The target is the hydrogenase maturation protease of Metallosphaera.

Target sequence: MRLIGVGNELHGDEGGRIVEDFGGLFIGPNLDAMDELMRDEDEVIVVDSAKSVRFLVLGLEEIYPGVLSYSELEEYLMRARMRGVKAKVTIVAFSRGHEGEARCFLTCLLSRRST

Starting nanobody, numbered sequentially along its chain: QVQLVESGGGSVQPGGSLRLSCVVSGYTSGVAFVGWFRQVPGKGLEWVSGINLRRNTAYYADSVKGRFTISQDNAKNTVYLQMNSLKPEDTAMYYCAAVVSSGGTGDVEAYWGKGTQVTVSS

Computed backbone of the complex, before any changes:
Amino acid sequence: MRLIGVGNELHGDEGGRIVEDFGGLFIGPNLDAMDELMRDEDEVIVVDSAKSVRFLVLGLEEIYPGVLSYSELEEYLMRARMRGVKAKVTIVAFSRGHEGEARCFLTCLLSRRST
Amino acid sequence: QVQLVESGGGSVQPGGSLRLSCVVSGYTSGVAFVGWFRQVPGKGLEWVSGINLRRNTAYYADSVKGRFTISQDNAKNTVYLQMNSLKPEDTAMYYCAAVVSSGGTGDVEAYWGKGTQVTVSS
Repeated sequence: MRLIGVGNELHGDEGGRIVEDFGGLFIGPNLDAMDELMRDEDEVIVVDSAKSVRFLVLGLEEIYPGVLSYSELEEYLMRARMRGVKAKVTIVAFSRGHEGEARCFLTCLLSRRST
Repeated sequence: QVQLVESGGGSVQPGGSLRLSCVVSGYTSGVAFVGWFRQVPGKGLEWVSGINLRRNTAYYADSVKGRFTISQDNAKNTVYLQMNSLKPEDTAMYYCAAVVSSGGTGDVEAYWGKGTQVTVSS
């Protein structure tokens, strides 16, 4: 499982940096790196902060125009969906004030707890 | 492999205090983050607090800010949760979890303890 954070540090959009607290990789706005990071993995979690979304969890098959407010990340993910990437991609998007929900979800998703 | 053992749970009256311990063993040098979670039967898992071990930076859920303090003792491979001003709403099974990072590519893995019960009642 690979944990990737995205965001634009120059505009204070650093919410995706929470992945570093979990040993994940923050790539900032560098979506060009994403193809290589997804190529050899079974599961990839992409974490983004946003102003227009409270807290949202999507699979790659659920990315349609406008879901992530026509962001560069949305555009990238739509192209990735059309290519049919092998990895299971989960997108976690959240706004300021929802970091706690994001941390809980990430830890639960990373969990190996069996029922 | 990483193993986690919680201790320090018990019963207290409202306004009381408890200190939970999470002892981490095995491959401890790769542990990047330790978190505390709680669960009431029939409810979802709730994040309580976490600590970035390298930066020694603590994080708290709003419901526990000002009452709970997370800390670490690297010499003992132990993370503590000091719980003060306890309320009946804090009654739950408390779990610690560790996130292990294996490199600079963002690969991570989480391990969980078996939990320790905290009960706050008159």

All structures and binding outcomes here are computed predictions, not measurements.

## Trial 1: S101L + D107W

In the binder's CDR3 loop, Ser101 hydrogen-bonds to the backbone of target Gly23, while Asp107 forms a salt bridge with target Arg2 near the like-charged Glu41. Put simply, S101L + D107W is predicted to make the binder stick less tightly. No reliable binding geometry emerges. The larger side chains may crowd this edge of the interface, though either mutation could be responsible. The starting design remains the baseline.

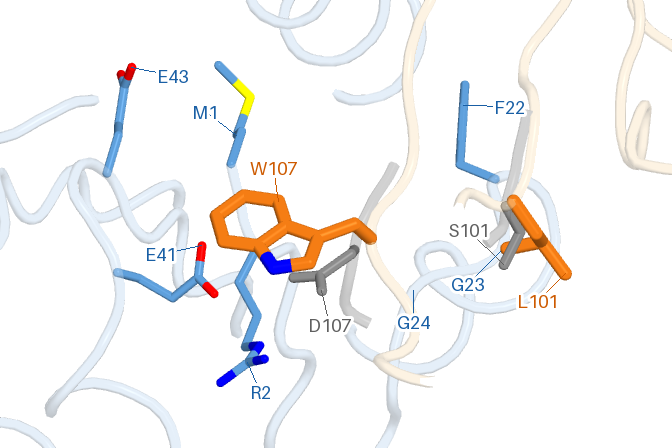
S101L + D107W laid onto the earlier pose near target Arg2, Gly23 and Glu41, with old side chains gray, new ones orange and target residues blue. Throughout, dashed lines are the polar contacts of just the one model drawn; the description keeps to bonds found in a majority of the models.

## Trial 2: N56D

Binder Asn56, in CDR2, has no lasting contact with the target. The predicted outcome of N56D is essentially no change in affinity. Aspartate also stays clear, which probably explains why the added charge is tolerated. The baseline stands.

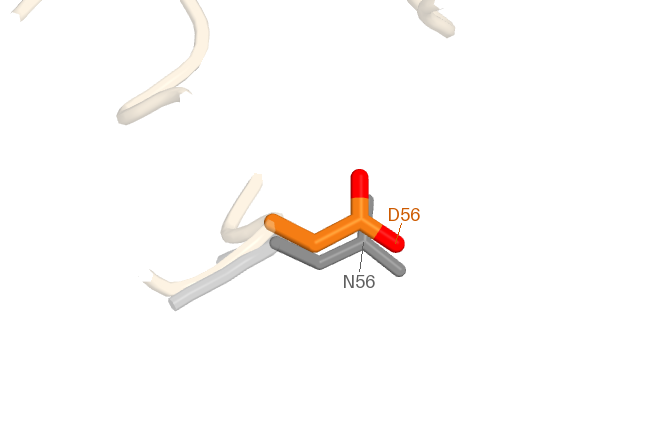
N56D, with no target residue near enough to draw.

## Trial 3: N52D + D107E

Binder Asn52, in CDR2, hydrogen-bonds to target Asp21, and binder Asp107 pairs with target Arg2. N52D + D107E likely gives a poorer binder than the baseline, according to the prediction, and is dropped. The complex becomes uncertain. Repulsion between the new Asp52 and target Asp21 is a plausible cause, although the longer side chain at 107 may contribute.

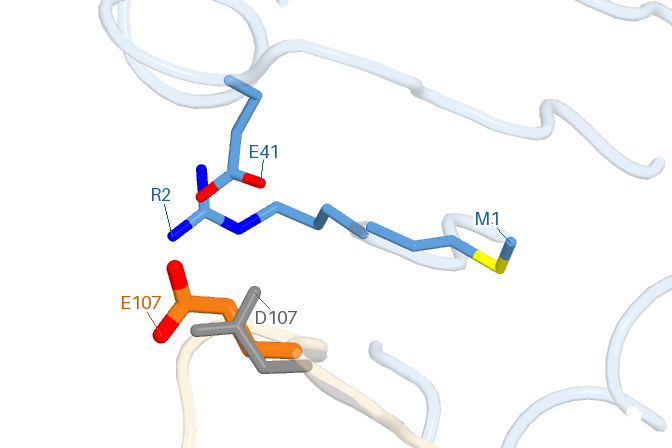
D107E beside target Met1, Arg2 and Glu41.

## Trial 4: R54K

Binder Arg54, also in CDR2, does not consistently touch the target. The computed effect of R54K on binding is neutral. Lysine keeps the positive charge and likewise finds no partner, so the interface presumably feels little difference. Arginine stays.

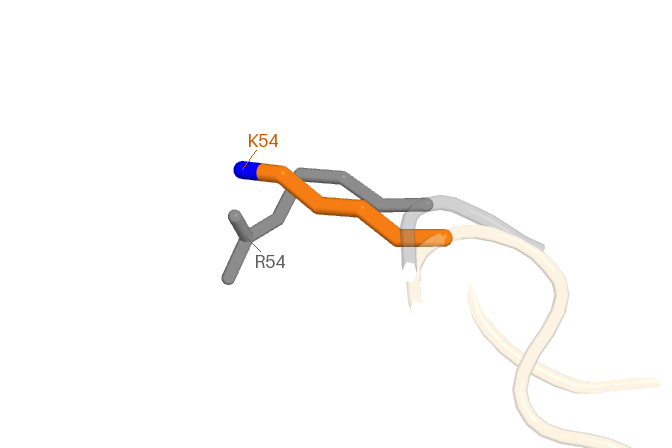
R54K, with no target residue within drawing range.

## Trial 5: N52H

This mutation replaces only binder Asn52, the hydrogen-bond partner of target Asp21. In short, N52H is expected to loosen binding, and it is set aside. The variant cannot be placed reliably on the target. A histidine ring may be too bulky or poorly oriented to stand in for the small amide.

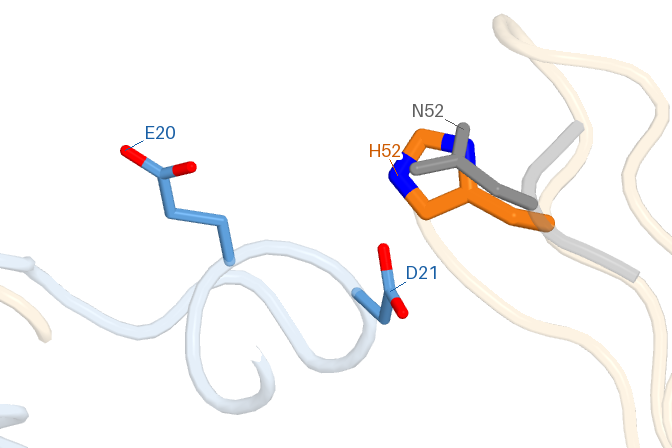
N52H near target Glu20 and Asp21.

## Trial 6: F33I

Binder Phe33, in CDR1, rests against target Asp21 and Phe22. For F33I, the prediction is a loss of affinity, so the baseline holds. No well-defined complex results. Isoleucine is still hydrophobic, which suggests that this site needs the reach and flat face of an aromatic ring.

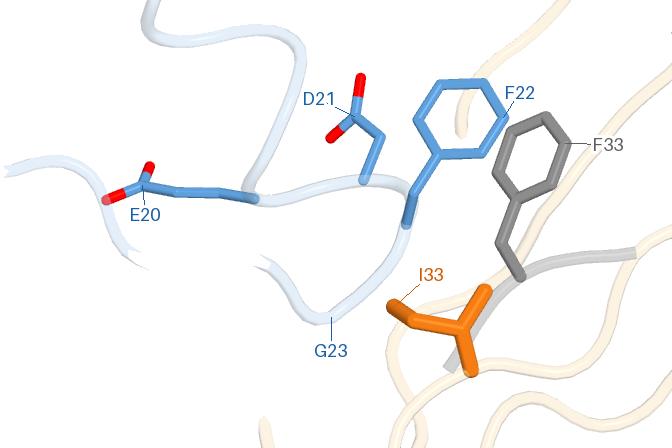
F33I facing target Glu20, Asp21, Phe22 and Gly23.

## Trial 7: G103T + A110I

In the binder's CDR3, Gly103 has no regular partner, whereas Ala110 nestles against target Leu110 and Ser111. With G103T + A110I, the design is modelled as a poorer binder than the baseline and is discarded. Its placement is uncertain. Isoleucine may not fit against the target helix, or threonine may restrict a bend that glycine allows.

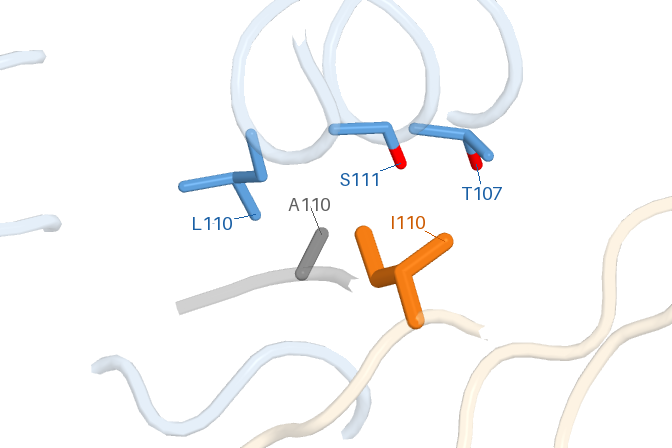
A110I beside target Thr107, Leu110 and Ser111.

## Trial 8: T105N + A110H

Binder Thr105, in CDR3, hydrogen-bonds to target Arg2 through both backbone and side chain, and binder Ala110 touches target Leu110 and Ser111. The predicted effect of T105N + A110H on binding is detrimental, and neither is kept. No dependable contacts can be read. Both pairs that enlarge position 110 fare worse, suggesting limited room there, though neither isolates it.

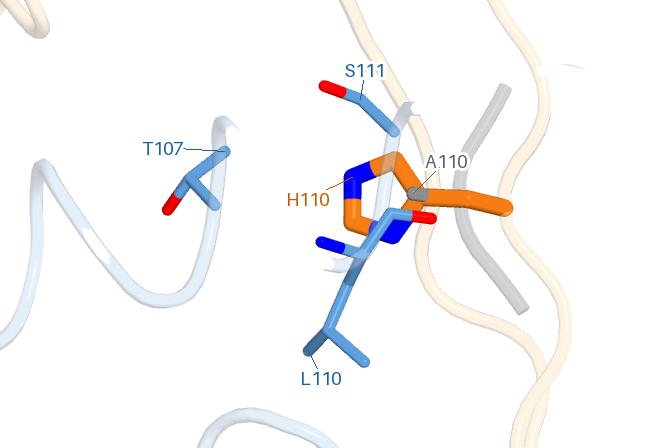
A110H beside target Thr107, Leu110 and Ser111.

## Trial 9: A32S

Binder Ala32, in CDR1, lies against target Phe22. Put simply, A32S makes the modelled binder hold less tightly, so alanine stays. The variant has no clear binding mode. Its hydroxyl may be costly to bury against a nonpolar ring without a hydrogen-bond partner.

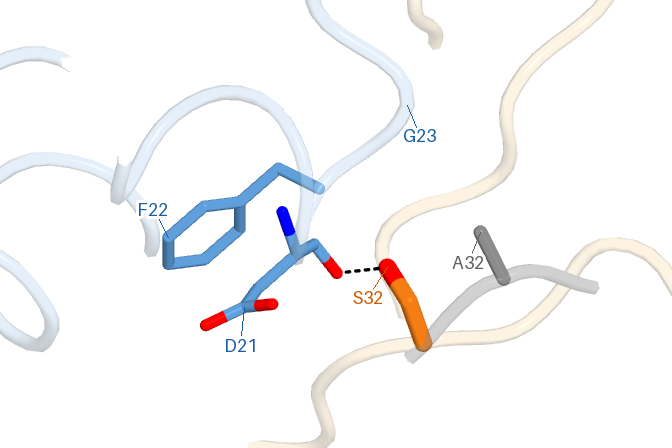
A32S near target Asp21, Phe22 and Gly23.

## Trial 10: Y59Q

Binder Tyr59, in CDR2, hydrogen-bonds to target Asp21 and leans on target Arg103. The predicted outcome of Y59Q is a gain of affinity, making this the new baseline.

Gln59 only grazes those residues. Elsewhere, binder Ala110 gains a backbone hydrogen bond with target Leu110, while framework Trp47 and Trp112 lose packing against target Cys104 and Ser111, respectively. A slimmer, flexible side chain may let the binder settle differently, but the local contacts do not explain the gain.

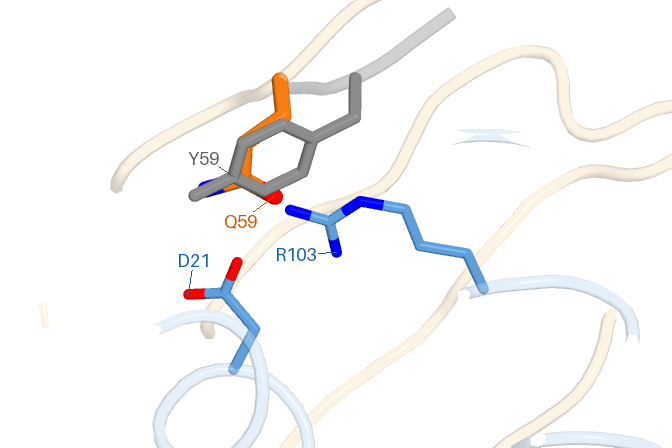
Y59Q with target Asp21 and Arg103.

## Trial 11: G106N + D107R

Binder Gly106, in CDR3, shares a backbone hydrogen bond with target Leu3, and binder Asp107 bridges to target Arg2 close to Glu41. G106N + D107R is predicted to give a better binder than the baseline, and both mutations are carried forward.

The binder shifts, and neither new residue holds a consistent contact. Binder Thr105 loses its bonds to target Arg2, and binder Phe33 leaves target Phe22. Removing a negative charge near target Glu41 may help, but the contacts, mostly losses, offer little explanation. The salt bridge appears dispensable.

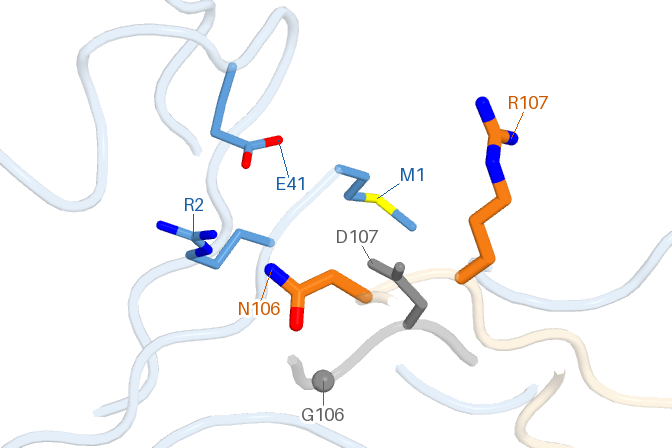
G106N + D107R near target Met1, Arg2 and Glu41, with the old binder laid onto the new pose.

## Trial 12: F33Y

Binder Phe33 now touches only target Asp21. The computed effect of F33Y on binding is favorable, and tyrosine joins the baseline.

Tyr33 reaches both Asp21 and Phe22 of the target. Nearby, binder Asn52 gains packing and a hydrogen bond with Asp21, and binder Gln59 settles against target Arg103. Tyrosine probably suits this mixed surface because it keeps the ring while adding a polar tip.

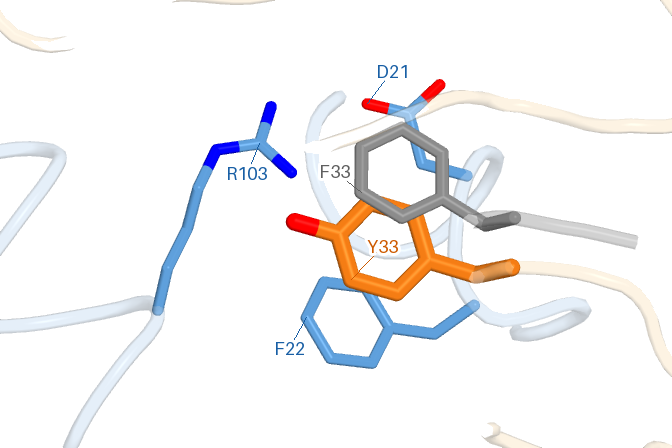
F33Y among target Asp21, Phe22 and Arg103.

## Trial 13: Q59M

Binder Gln59 lies against target Arg103. In short, Q59M is expected to leave the binder sticking about as before, and glutamine is retained. Met59 touches target Asp21 instead, and binder Arg107 is no longer close to the like-charged target Arg2. Position 59 seems to accept a flexible side chain of this size, polar or not.

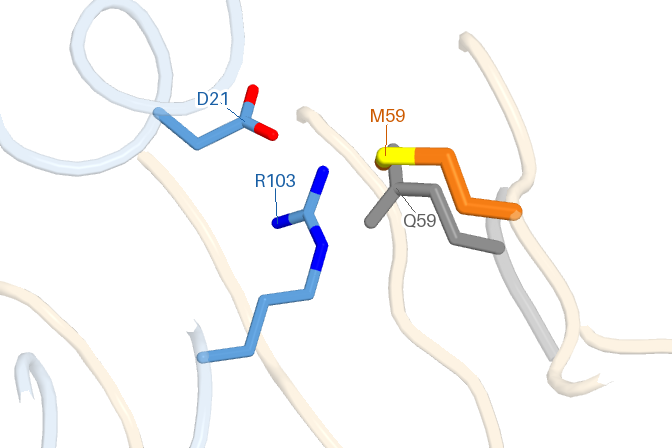
Q59M with target Asp21 and Arg103.

## Trial 14: V99I + N106G

Binder Val99, in CDR3, contacts target Phe22. In the current baseline, binder Asn106 hydrogen-bonds to the backbones of target Leu3 and Gly23 and rests on Gly24 and Leu25. For V99I + N106G, the prediction is a loss of affinity, and the pair is dropped.

Ile99 adds contact with target Leu110, but Gly106 keeps only the Leu3 bond. Binder Arg107 trades target Met1 for Glu41, and binder Asn52 loses packing on target Asp21. Either the missing asparagine contacts or the extra bulk at 99 could account for the result.

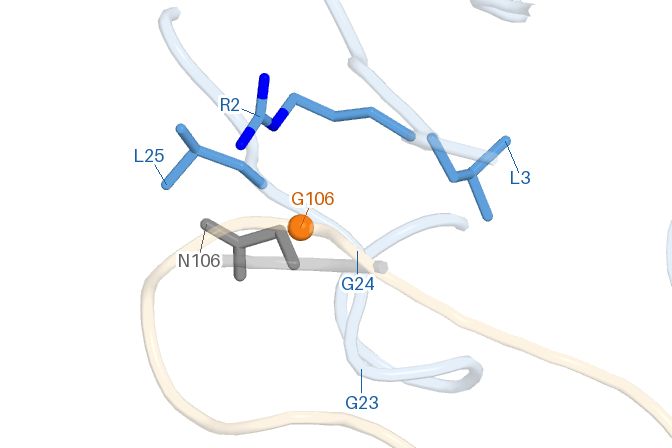
N106G near target Arg2, Leu3, Gly23, Gly24 and Leu25.

## Trial 15: R54Y + T105E

Binder Arg54 remains without a partner, while the backbone of binder Thr105 again hydrogen-bonds to target Arg2. With R54Y + T105E, predicted binding is on par with the baseline, which stays unchanged.

Tyr54 makes no lasting contact, and Glu105 adds a salt bridge to Arg2. Binder Asn52 switches to target backbone partners, and binder Gln59 loses target Arg103. These changes may cancel, or the salt bridge may barely repay the cost of displacing water.

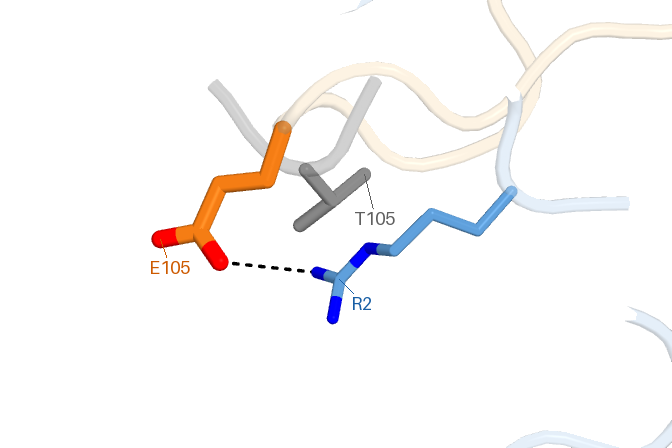
T105E beside target Arg2.

## Trial 16: V99I

Binder Val99, which sits against target Phe22, now changes alone. The modelled effect of V99I on binding is detrimental, so valine stays. Ile99 again adds target Leu110, but binder Ser101 loses packing against target Gly23. The extra carbon may disturb a snug fit, and could by itself explain trial 14. An added contact is not necessarily an improvement.

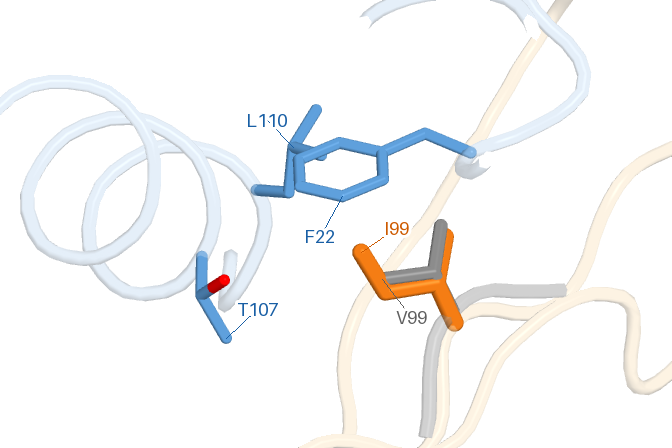
V99I among target Phe22, Thr107 and Leu110.

## Trial 17: Y33K + R54F

Binder Tyr33 covers target Asp21 and Phe22, while binder Arg54 has no stable contact. Put simply, Y33K + R54F is predicted to make the binder stick far less tightly, and it is rejected. No convincing complex forms. Because position 54 has tolerated lysine and, within a pair, tyrosine, losing the ring at 33 is the likelier cause. A positive charge near Asp21 appears to be no substitute.

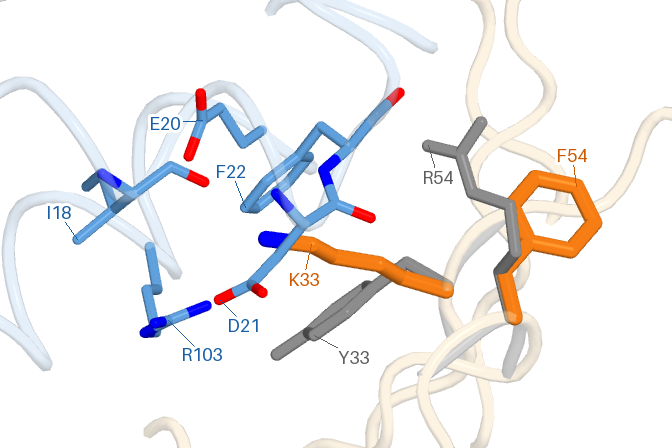
Y33K + R54F laid onto the earlier pose near target Glu20, Asp21, Phe22 and Arg103.

## Trial 18: Y33W + V108P

Binder Tyr33 contacts target Asp21 and Phe22. Binder Val108, in CDR3, shares a backbone hydrogen bond with target Met1 and touches Leu3, Gly23 and Leu110. The predicted outcome of Y33W + V108P is a gain of affinity, and both enter the baseline.

Trp33 keeps tyrosine's partners and adds target Arg103. Pro108 gives up Met1 and Leu3 and sits against target Phe22, Gly23 and Leu110. Binder Gln59 gains a hydrogen bond to target Asp21 and binder Trp47 reaches target Glu99, while binder Ser101 releases target Gly23. The broader ring may cover more surface and proline may stiffen the loop, but their contributions cannot be separated.

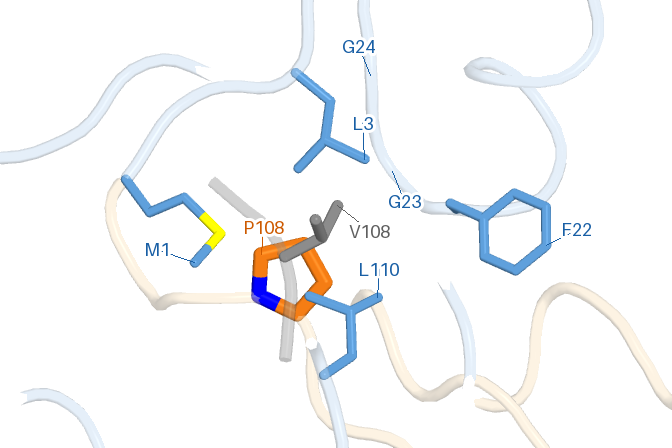
V108P near target Met1, Leu3, Phe22, Gly23 and Leu110.

## The resulting design

The best design carries F33W + Y59Q + G106N + D107R + V108P and is predicted to bind far better than the starting nanobody, with a confidently modelled interface.

Final sequence: QVQLVESGGGSVQPGGSLRLSCVVSGYTSGVAWVGWFRQVPGKGLEWVSGINLRRNTAQYADSVKGRFTISQDNAKNTVYLQMNSLKPEDTAMYYCAAVVSSGGTNRPEAYWGKGTQVTVSS

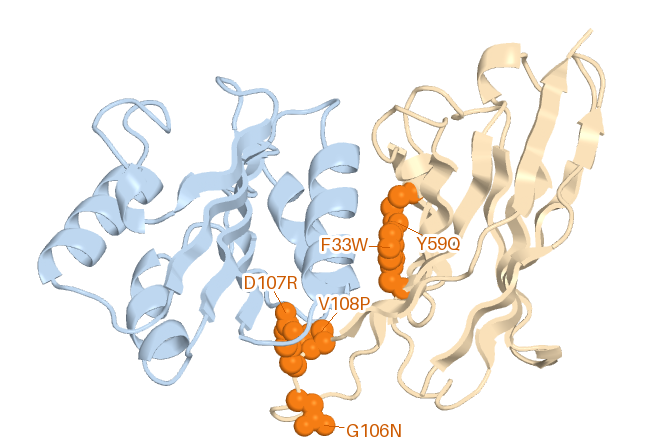
The final complex, with the target pale blue, the binder pale orange and side chains that differ from the start as orange spheres.

The predictions favor a binder that surrounds target Phe22 and Leu110 with closely fitting nonpolar groups. That means an aromatic ring at binder position 33, valine at 99 and probably alanine at 110, with proline at 108 favored alongside Trp33. Framework Phe37, Leu45, Trp47 and Trp112 cover the target helix from Glu99 to Ser111, although no trial varies them.

Around target Asp21, the predictions favor a small neutral amide at binder position 52 and a flexible glutamine or methionine at 59. Binder Arg55 adds a salt bridge to target Glu20. Binder Asn106 and Arg107 are favored as a pair, with the arginine finally reaching target Met1, Arg112 and Ser114.

The changes to avoid in the binder, by these predictions, are removing the ring at 33, making 32 polar, enlarging 99 or 52, and probably enlarging 110 or making 52 acidic. Positions 54 and 56 appear tolerant but offer no gain.